User: The target is the bacterial 3-hydroxyacyl-[acyl-carrier-protein] dehydratase FabZ: MPDLDVNDVMRIIPHRFPMLMLDRVTEIRAFERAVGIKNVTINEPFFGGHFPGDPIMPGVLTIEAMAQTAAVLVIASMGAGLEGSPVYFMSVDRARFRRPIRPGHRLRLEVRLLRSRLGVYRFEGRASVDGALATEAQFGAKLVAD

The starting design is an 85-residue minibinder: GDVKVEVRELELKDGGRLRVRIEREVIGEDGDEVEFRFLVRREDDDDDDDDDNRMSITLVLPKMPEEVIQRELQHVLDYVQDAFN

A model of the two together, with the target as the first chain:
């Protein structure tokens, strides 16, 4: 499947500034896996007070970025009829934060579909910087279709 | 290790409220990690098993100063509140 730029992402999922985390989605294999790309910059709103003198991206927002990548994977795999559909984040299991994520980092957000049933999806996600694992989790989401 | 529990209530913009149970446990071979479990549900849900009114988040963080941990927890609470608004 072709790589997706931010305009493609905004067509596929409903997220917008300041909650849209993805700049690109690449390496897409329908119903299998995808890679989201996020460039982390100093002027992002979540660096306010986190932490004085030591900006670190909050771990839960890295997980949100992986969830958005997973939503793009599922909706792009299903086709144009479901673009813009809401995806609700239901659970996060065993999220581990192994390395801090900082301004200047380019996040590679790998997600892999583990299973799906009746619009409920479960994923494995791994976020890395320069090939080093920073965050990993499993998480569940629900696609709401009319 | 010992599981420590706290409960927070978050107000939603429609006047509803969330109850968030936060469980904390020191884990790992050397006691060098802390597991946090956030169990979220809308308040006044009288034993309904409505999955749409619930969320769970489990995080494993390295040991760090309590002030730093509390800021990370606050980001989770803000995220959860936004997700239900």
């Amino acid at each position: 499947m072709p790589d997706l730029d931010v305009n493609d992402v905004m067509r596929i999922i409903p997220h917008r500034f300041p909650m849209l985390m993805l700049d690109r989605v690449t390496e897409i294999r329908a119903f299998e896996r995808a890679v989201g790309i996020k460039n982390v910059t100093i002027n992002e709103p979540f660096f306010g007070g986190h932490f004085p003198g030591d900006p670190i991206m909050p771990g839960v927002l890295t997980i949100e970025a992986m969830a958005q990548t997973a939503a793009v994977l599922v909706i792009a795999s299903m086709g144009a009829g479901l673009e813009g559909s809401p995806v609700y984040f239901m659970s996060v299991d065993r999220a581990r934060f192994r390395r801090p994520i900082r301004p200047g980092h380019r996040l590679r957000l790998e997600v892999r579909l583990l299973r799906s049933r009746l619009g409920v999806y479960r994923f494995e996600g791994r976020a890395s910087v320069d090939g080093a694992l920073a965050t990993e989790a499993q998480f569940g989401a629900k696609l709401v279709a009319d | 290790g010992d599981v420590k529990v706290e409960v927070r209530e978050l107000e939603l913009k429609d006047g509803g409220r969330l109850r968030v149970r936060i469980e904390r446990e020191v884990i790992g071979e050397d006691g060098d990690e802390v597991e946090f479990r956030f169990l979220v549900r809308r308040e006044d849900d009288d034993d309904d098993d409505d999955d749409d009114n619930r969320m769970s988040i489990t995080l494993v963080l390295p040991k760090m100063p309590e002030e730093v941990i509390q800021r990370e927890l606050q980001h989770v609470l803000d995220y959860v509140q936004d997700a239900f608004n």

Where do they meet?

Model: The binder's fourth strand pairs with a target strand around Met90, Val92 and Ala95, with Arg94, Arg96 and Phe97 close by. The binder's helix lies across the target's loop residues His50, Phe51 and Pro58 and its helical Val60 and Glu64. All structures and binding effects here are computed predictions, not experimental measurements.

User: What does Val68Ile do in the binder's helix?

Model: Predicted affinity is essentially unchanged. Both side chains rest against the target's Phe51, and the extra carbon finds no new partner. The starting design remains the incumbent, the best so far.

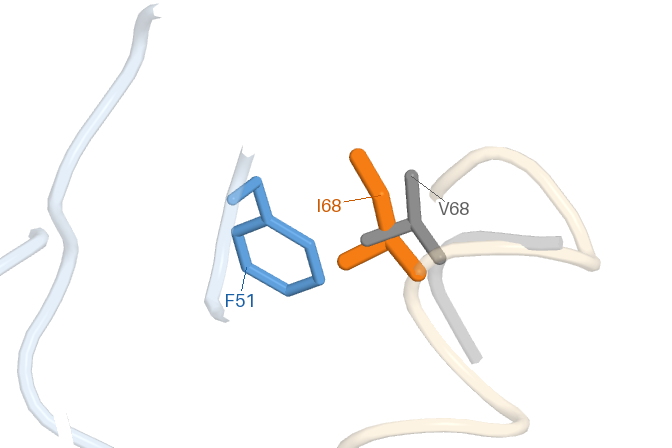
Val68Ile beside the target's Phe51, with the old side chain gray, the new one orange and target residues blue. Throughout, dashed lines are the polar contacts of just the one model drawn; the description keeps to bonds found in a majority of the models.

User: And Glu33Phe, in the third strand?

Model: This variant is predicted to bind far worse. Glu33 forms a salt bridge with the target's Arg96, which an uncharged ring cannot replace. That loss is a plausible cause, but the variant has no reliable docked structure to check.

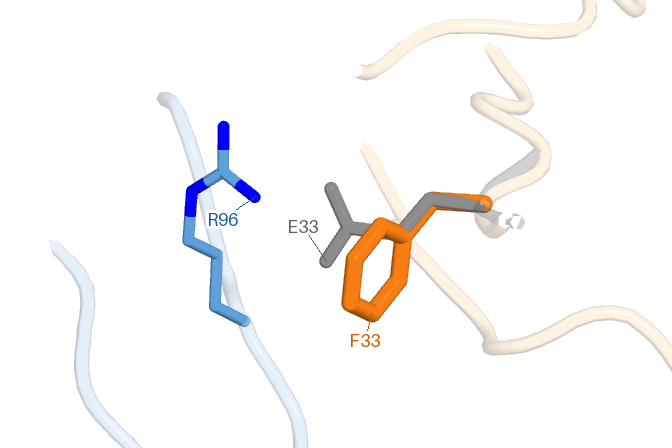
Glu33Phe laid onto the earlier design's pose, with the target's Arg96.

User: What about Ile57Val, in the fourth strand?

Model: It ranks lower. Ile57 makes hydrophobic contact with the target's Val92, and the shorter valine may fill that space less well. Its placement on the target is too uncertain to confirm this.

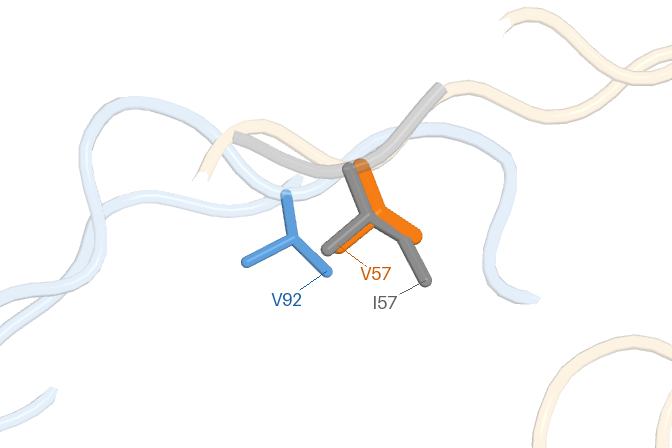
Ile57Val near the target's Val92.

User: How does Val68Tyr fare?

Model: It is predicted to boost binding greatly and becomes the incumbent. Tyrosine keeps the contact with the target's Phe51, although the binder's Tyr79 loses touch with target Phe89. An aromatic ring probably covers the phenylalanine more fully than valine or isoleucine can.

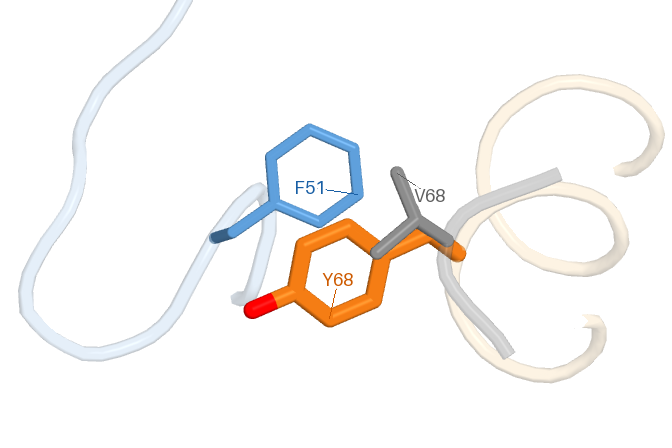
Val68Tyr with the target's Phe51.

User: What happens with Val60Gln in the binder's fourth strand?

Model: Predicted affinity decreases sharply. The binder's Val60 leans against target Arg96 while its backbone hydrogen-bonds to Ala95. Valine favors strand geometry, so a flexible, polar glutamine may loosen the pairing, though no dependable pose emerges to show it.

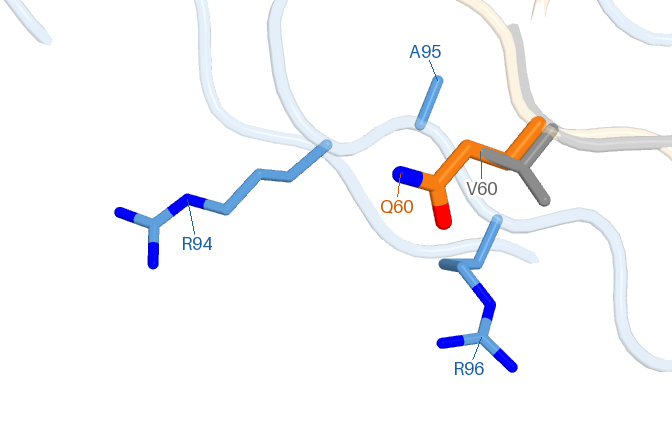
Val60Gln with the target's Arg94, Ala95 and Arg96.

User: And Glu35Gln, in the third strand?

Model: The variant is predicted to bind worse. Glu35's salt bridge to the target's Arg94 becomes an ordinary hydrogen bond. New hydrogen bonds, from binder Tyr68 to target Asp54 and from binder Glu72 to the backbone of target Val60, do not compensate. With the shape nearly unchanged, the charge seems to matter.

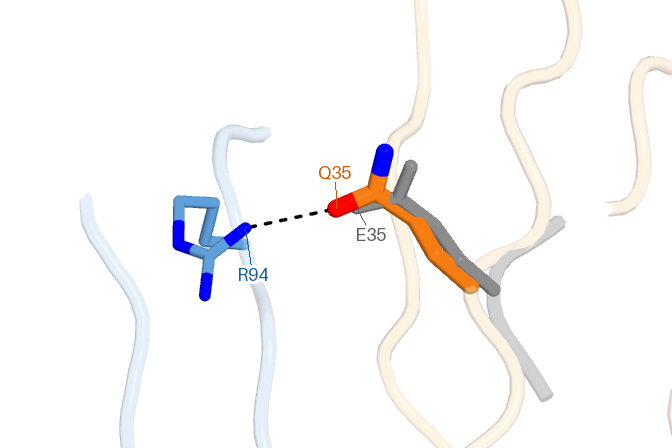
Glu35Gln facing the target's Arg94.

User: What does Tyr79Phe do in the helix?

Model: It is predicted to be tolerated, with no real gain, so Tyr79 stays. The ring still meets the target's Val60 and Glu64, giving up its hydrogen bond to Glu64 but reaching Phe89. Binder Asp51 also touches target Met90. Either the hydroxyl contributes little or the added packing offsets its loss.

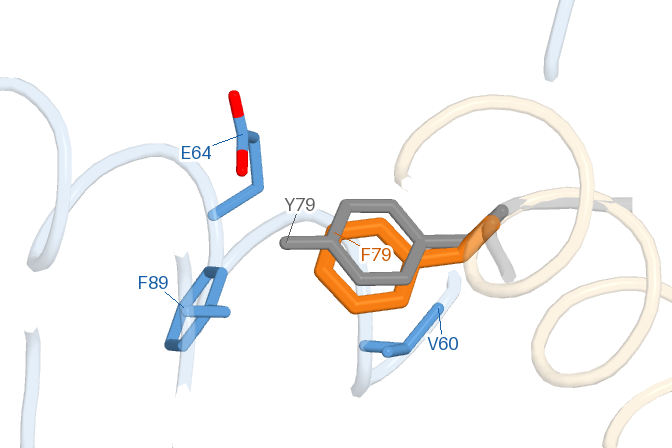
Tyr79Phe among the target's Val60, Glu64 and Phe89.

User: How about Val76Thr, a turn earlier in the helix?

Model: Predicted affinity increases, and this is the new incumbent. Threonine only grazes the target's Val60, where valine sat firmly, and binder Glu72 loses its hydrogen bond to target His50. However, binder Tyr68 now touches and hydrogen-bonds to target Asp54, and binder Glu67 reaches target Phe51. The benefit may come indirectly, from the helix settling differently.

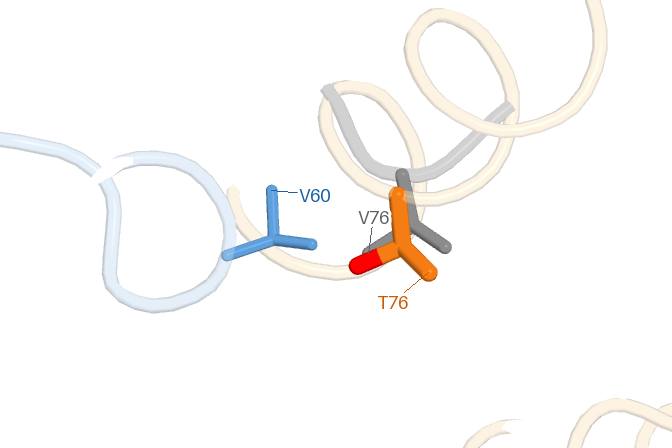
Val76Thr next to the target's Val60.

User: What is the result of Leu61Phe, in the fourth strand?

Model: It ranks higher and is carried forward. Both residues contact the target's Phe97, but a second aromatic ring plausibly offers a broader surface. The gain comes despite binder Glu72 losing a hydrogen bond to the backbone of target Val60.

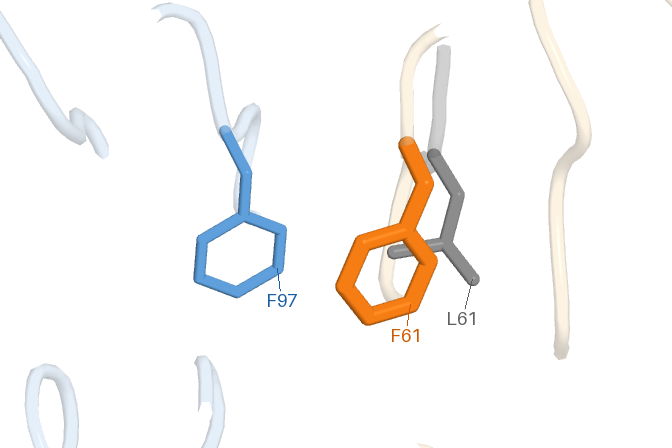
Leu61Phe with the target's Phe97.

User: And Leu59Ile, on the same strand?

Model: That mutation is predicted to be severely damaging. Isoleucine touches the target's Phe97 just as leucine does, so the contacts do not explain the drop. The two differ only in where they branch, which suggests a fit sensitive to shape.

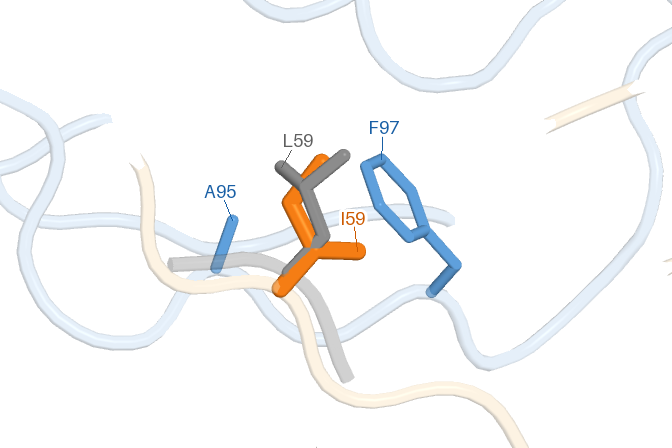
Leu59Ile beside the target's Ala95 and Phe97.

User: What about Tyr68Asp/Arg71Ala, both in the helix?

Model: The pair is predicted to diminish binding. Tyr68 covers the target's Phe51, Asp54 and Ile56 and hydrogen-bonds to Asp54. Arg71 lies against target His50 and Phe51, hydrogen-bonding to His50 and the backbones of Phe46 and Ile56. Each replacement retains only Phe51. Aspartate could also repel target Asp54, but the two mutations' effects cannot be separated.

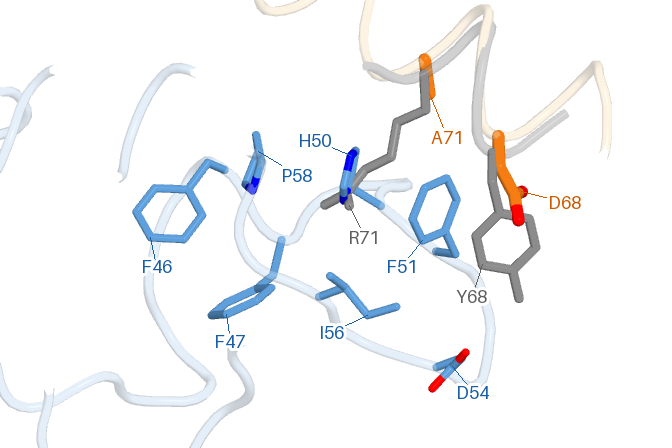
Tyr68Asp/Arg71Ala with the target's Phe46, Phe47, His50, Phe51, Asp54, Ile56 and Pro58.

User: How does Glu72Asn do in the helix?

Model: It ranks far lower. Glu72 lies along the target's Pro58 and hydrogen-bonds to the backbone of Gly59, whereas asparagine merely brushes these residues, His50 and Phe51. Shorter and neutral, it probably lacks the reach or charge to engage that backbone.

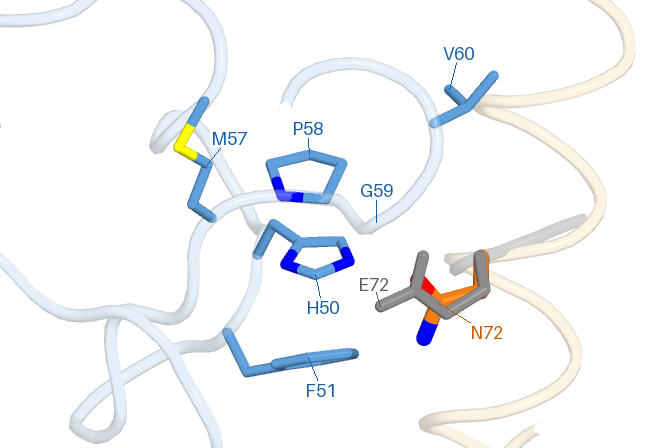
Glu72Asn near the target's His50, Phe51, Met57, Pro58, Gly59 and Val60.

User: And Arg71Gly/Tyr79Trp?

Model: Together they are predicted to be advantageous, and both enter the incumbent. Glycine gives up the arginine's hydrogen bonds and hardly reaches the target's His50 and Phe51. Tryptophan keeps the tyrosine's contacts with target Val60, Glu64 and Phe89, still hydrogen-bonds to Glu64, and extends to Val92. The larger ring is an appealing explanation, but neither mutation appears alone, so neither can take the credit. Arg71 is evidently dispensable in this combination.

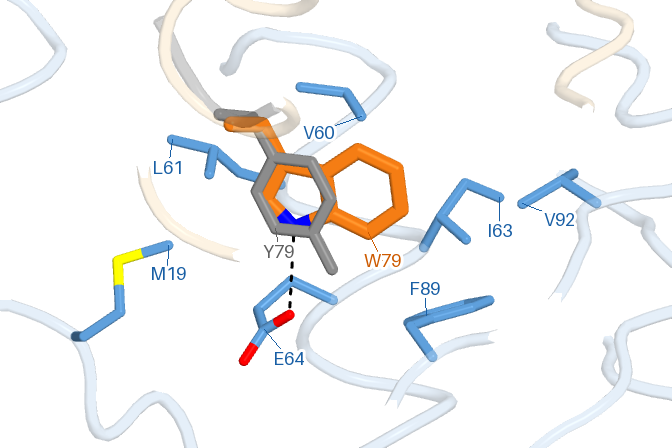
Tyr79Trp among the target's Met19, Val60, Leu61, Ile63, Glu64, Phe89 and Val92.

User: What does Leu59Pro/Glu67Met do?

Model: Predicted affinity decreases. Proline still meets the target's Phe97, and methionine in the helix, like the glutamate before it, only skims target Phe51. The contacts therefore reveal little. Proline lacks a backbone NH and suits strands poorly, making it a suspect, though its effect is not isolated.

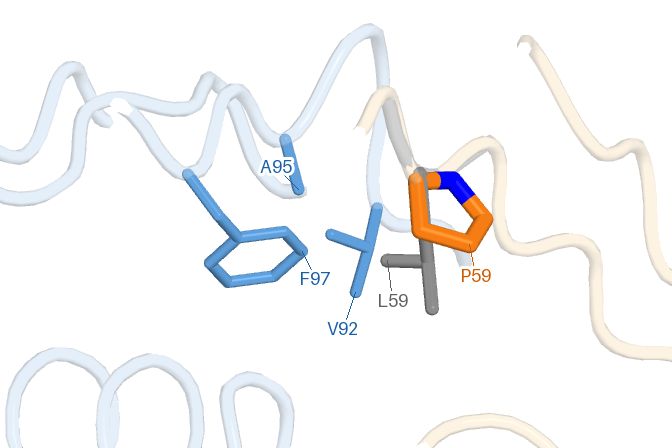
Leu59Pro with the target's Val92, Ala95 and Phe97.

User: What about Asp52Leu, in the binder's acidic loop?

Model: It ranks about level with the incumbent and is not kept. Asp52's initial salt bridge with target Lys142 has already faded to a marginal contact, so there seems little to lose. Leucine finds target Tyr88, while binder Asp51 touches target Met90 and binder Ser56 pairs with its backbone, all without a predicted benefit.

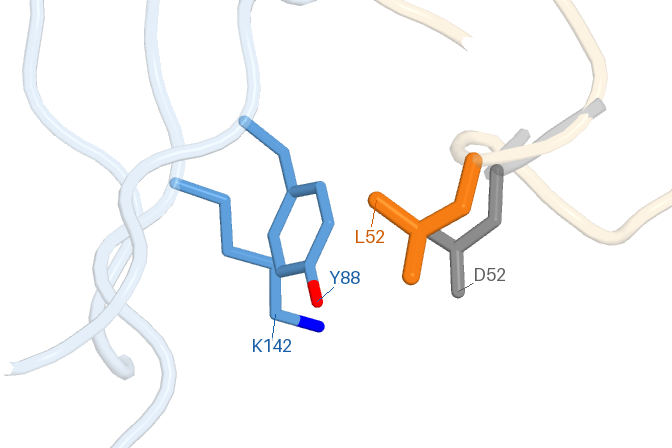
Asp52Leu with the target's Tyr88 and Lys142.

User: And Asp82Ala, near the end of the helix?

Model: It is predicted to be neutral, and the incumbent stands. Neither side chain makes lasting contact with the target, which fits the lack of effect.

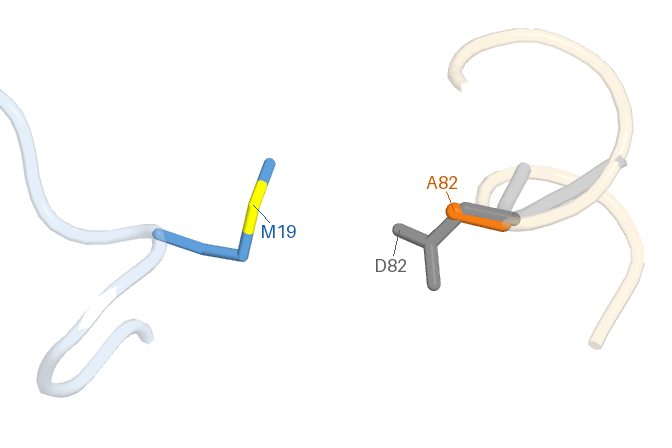
Asp82Ala and the target's Met19.

User: How does Asp52Leu/Ala83Tyr compare?

Model: Predicted binding stays about the same, so neither is retained. The loop mutation brings the same contacts as it does alone. Unlike alanine, Tyr83 reaches the target's Tyr88 and Phe89 and hydrogen-bonds to the Phe89 backbone. Binder Thr76 closes on target Val60, but binder Trp79 loses target Val92. Gains at the rim may be offset by that central loss.

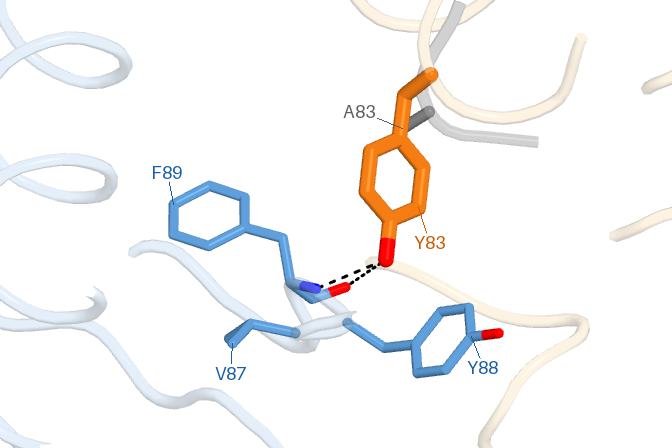
Ala83Tyr beside the target's Val87, Tyr88 and Phe89.

User: What happens with Arg54Lys, in the fourth strand?

Model: Its rank hardly moves, and Arg54 stays. Both side chains are positive and make only glancing contact with the target's Met90, so the interface changes little.

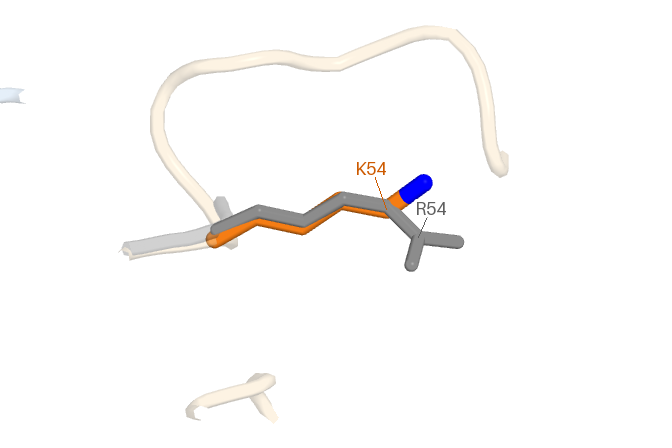
Arg54Lys, with no target residue close enough to be drawn.

User: And Leu59Arg/Val60Ile, on that strand too?

Model: This variant is predicted to bind much worse. Arginine touches the target's Phe97 and Gly59, putting a charge where leucine was nonpolar. Isoleucine keeps the backbone bonds to target Ala95 and Phe97 and the contact with Arg96, but loses Arg94. Also lost are binder Glu35's salt bridge to target Arg94, binder His75's contact with target Phe46, and binder Trp79's with target Phe89. Either mutation could contribute, though every variant replacing Leu59 ranks lower.

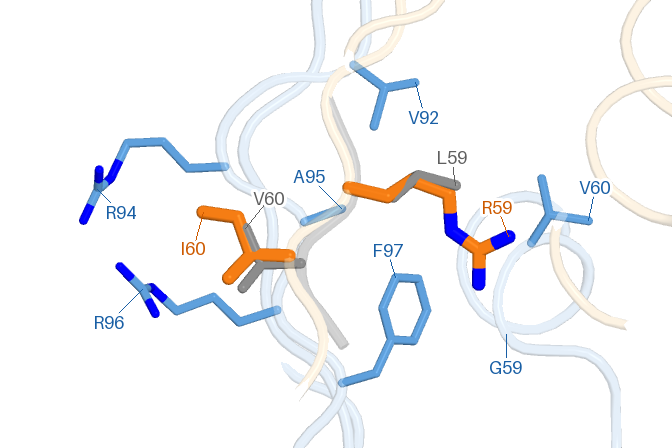
Leu59Arg/Val60Ile with the target's Gly59, Val60, Val92, Arg94, Ala95, Arg96 and Phe97.

User: Which design is best overall?

Model: The one carrying Leu61Phe/Val68Tyr/Arg71Gly/Val76Thr/Tyr79Trp, which is predicted to bind far better than the start and has a confidently modelled interface. Its sequence is: GDVKVEVRELELKDGGRLRVRIEREVIGEDGDEVEFRFLVRREDDDDDDDDDNRMSITLVFPKMPEEYIQGELQHTLDWVQDAFN

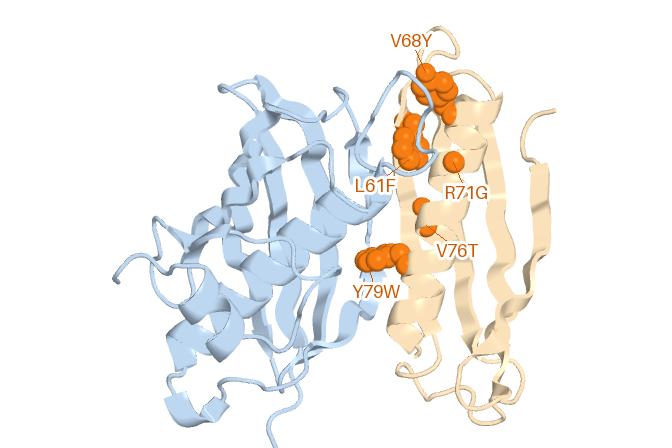
The final complex, with the target pale blue, the binder pale orange and the side chains that differ from the start as orange spheres.

User: What does this target want from a binder?

Model: The predictions favor a strand whose backbone, at binder Ser56, Thr58 and Val60, pairs with target Val92, Ala95 and Phe97. Its side chains do best when hydrophobic and closely fitted: Ile57 against target Val92, Leu59 and an aromatic Phe61 against target Phe97, and Val60 beside the target's arginines. On the neighboring strand, acidic Glu33 and Glu35 suit target Arg96 and Arg94.

In the binder's helix, the predictions favor tyrosine at 68 over target Phe51, glutamate at 72 reaching the backbone of target Gly59, threonine over valine at 76, and an aromatic ring at 79 against target Val60, Glu64 and Phe89. Tryptophan there comes out ahead in combination with Gly71.

They disfavor neutralizing the binder's Glu33, Glu35 or Glu72, shortening Ile57, replacing Leu59 even with isoleucine, and putting glutamine at 60. The changes tried at binder positions 52, 54, 82 and 83 make little predicted difference, even when they add contacts.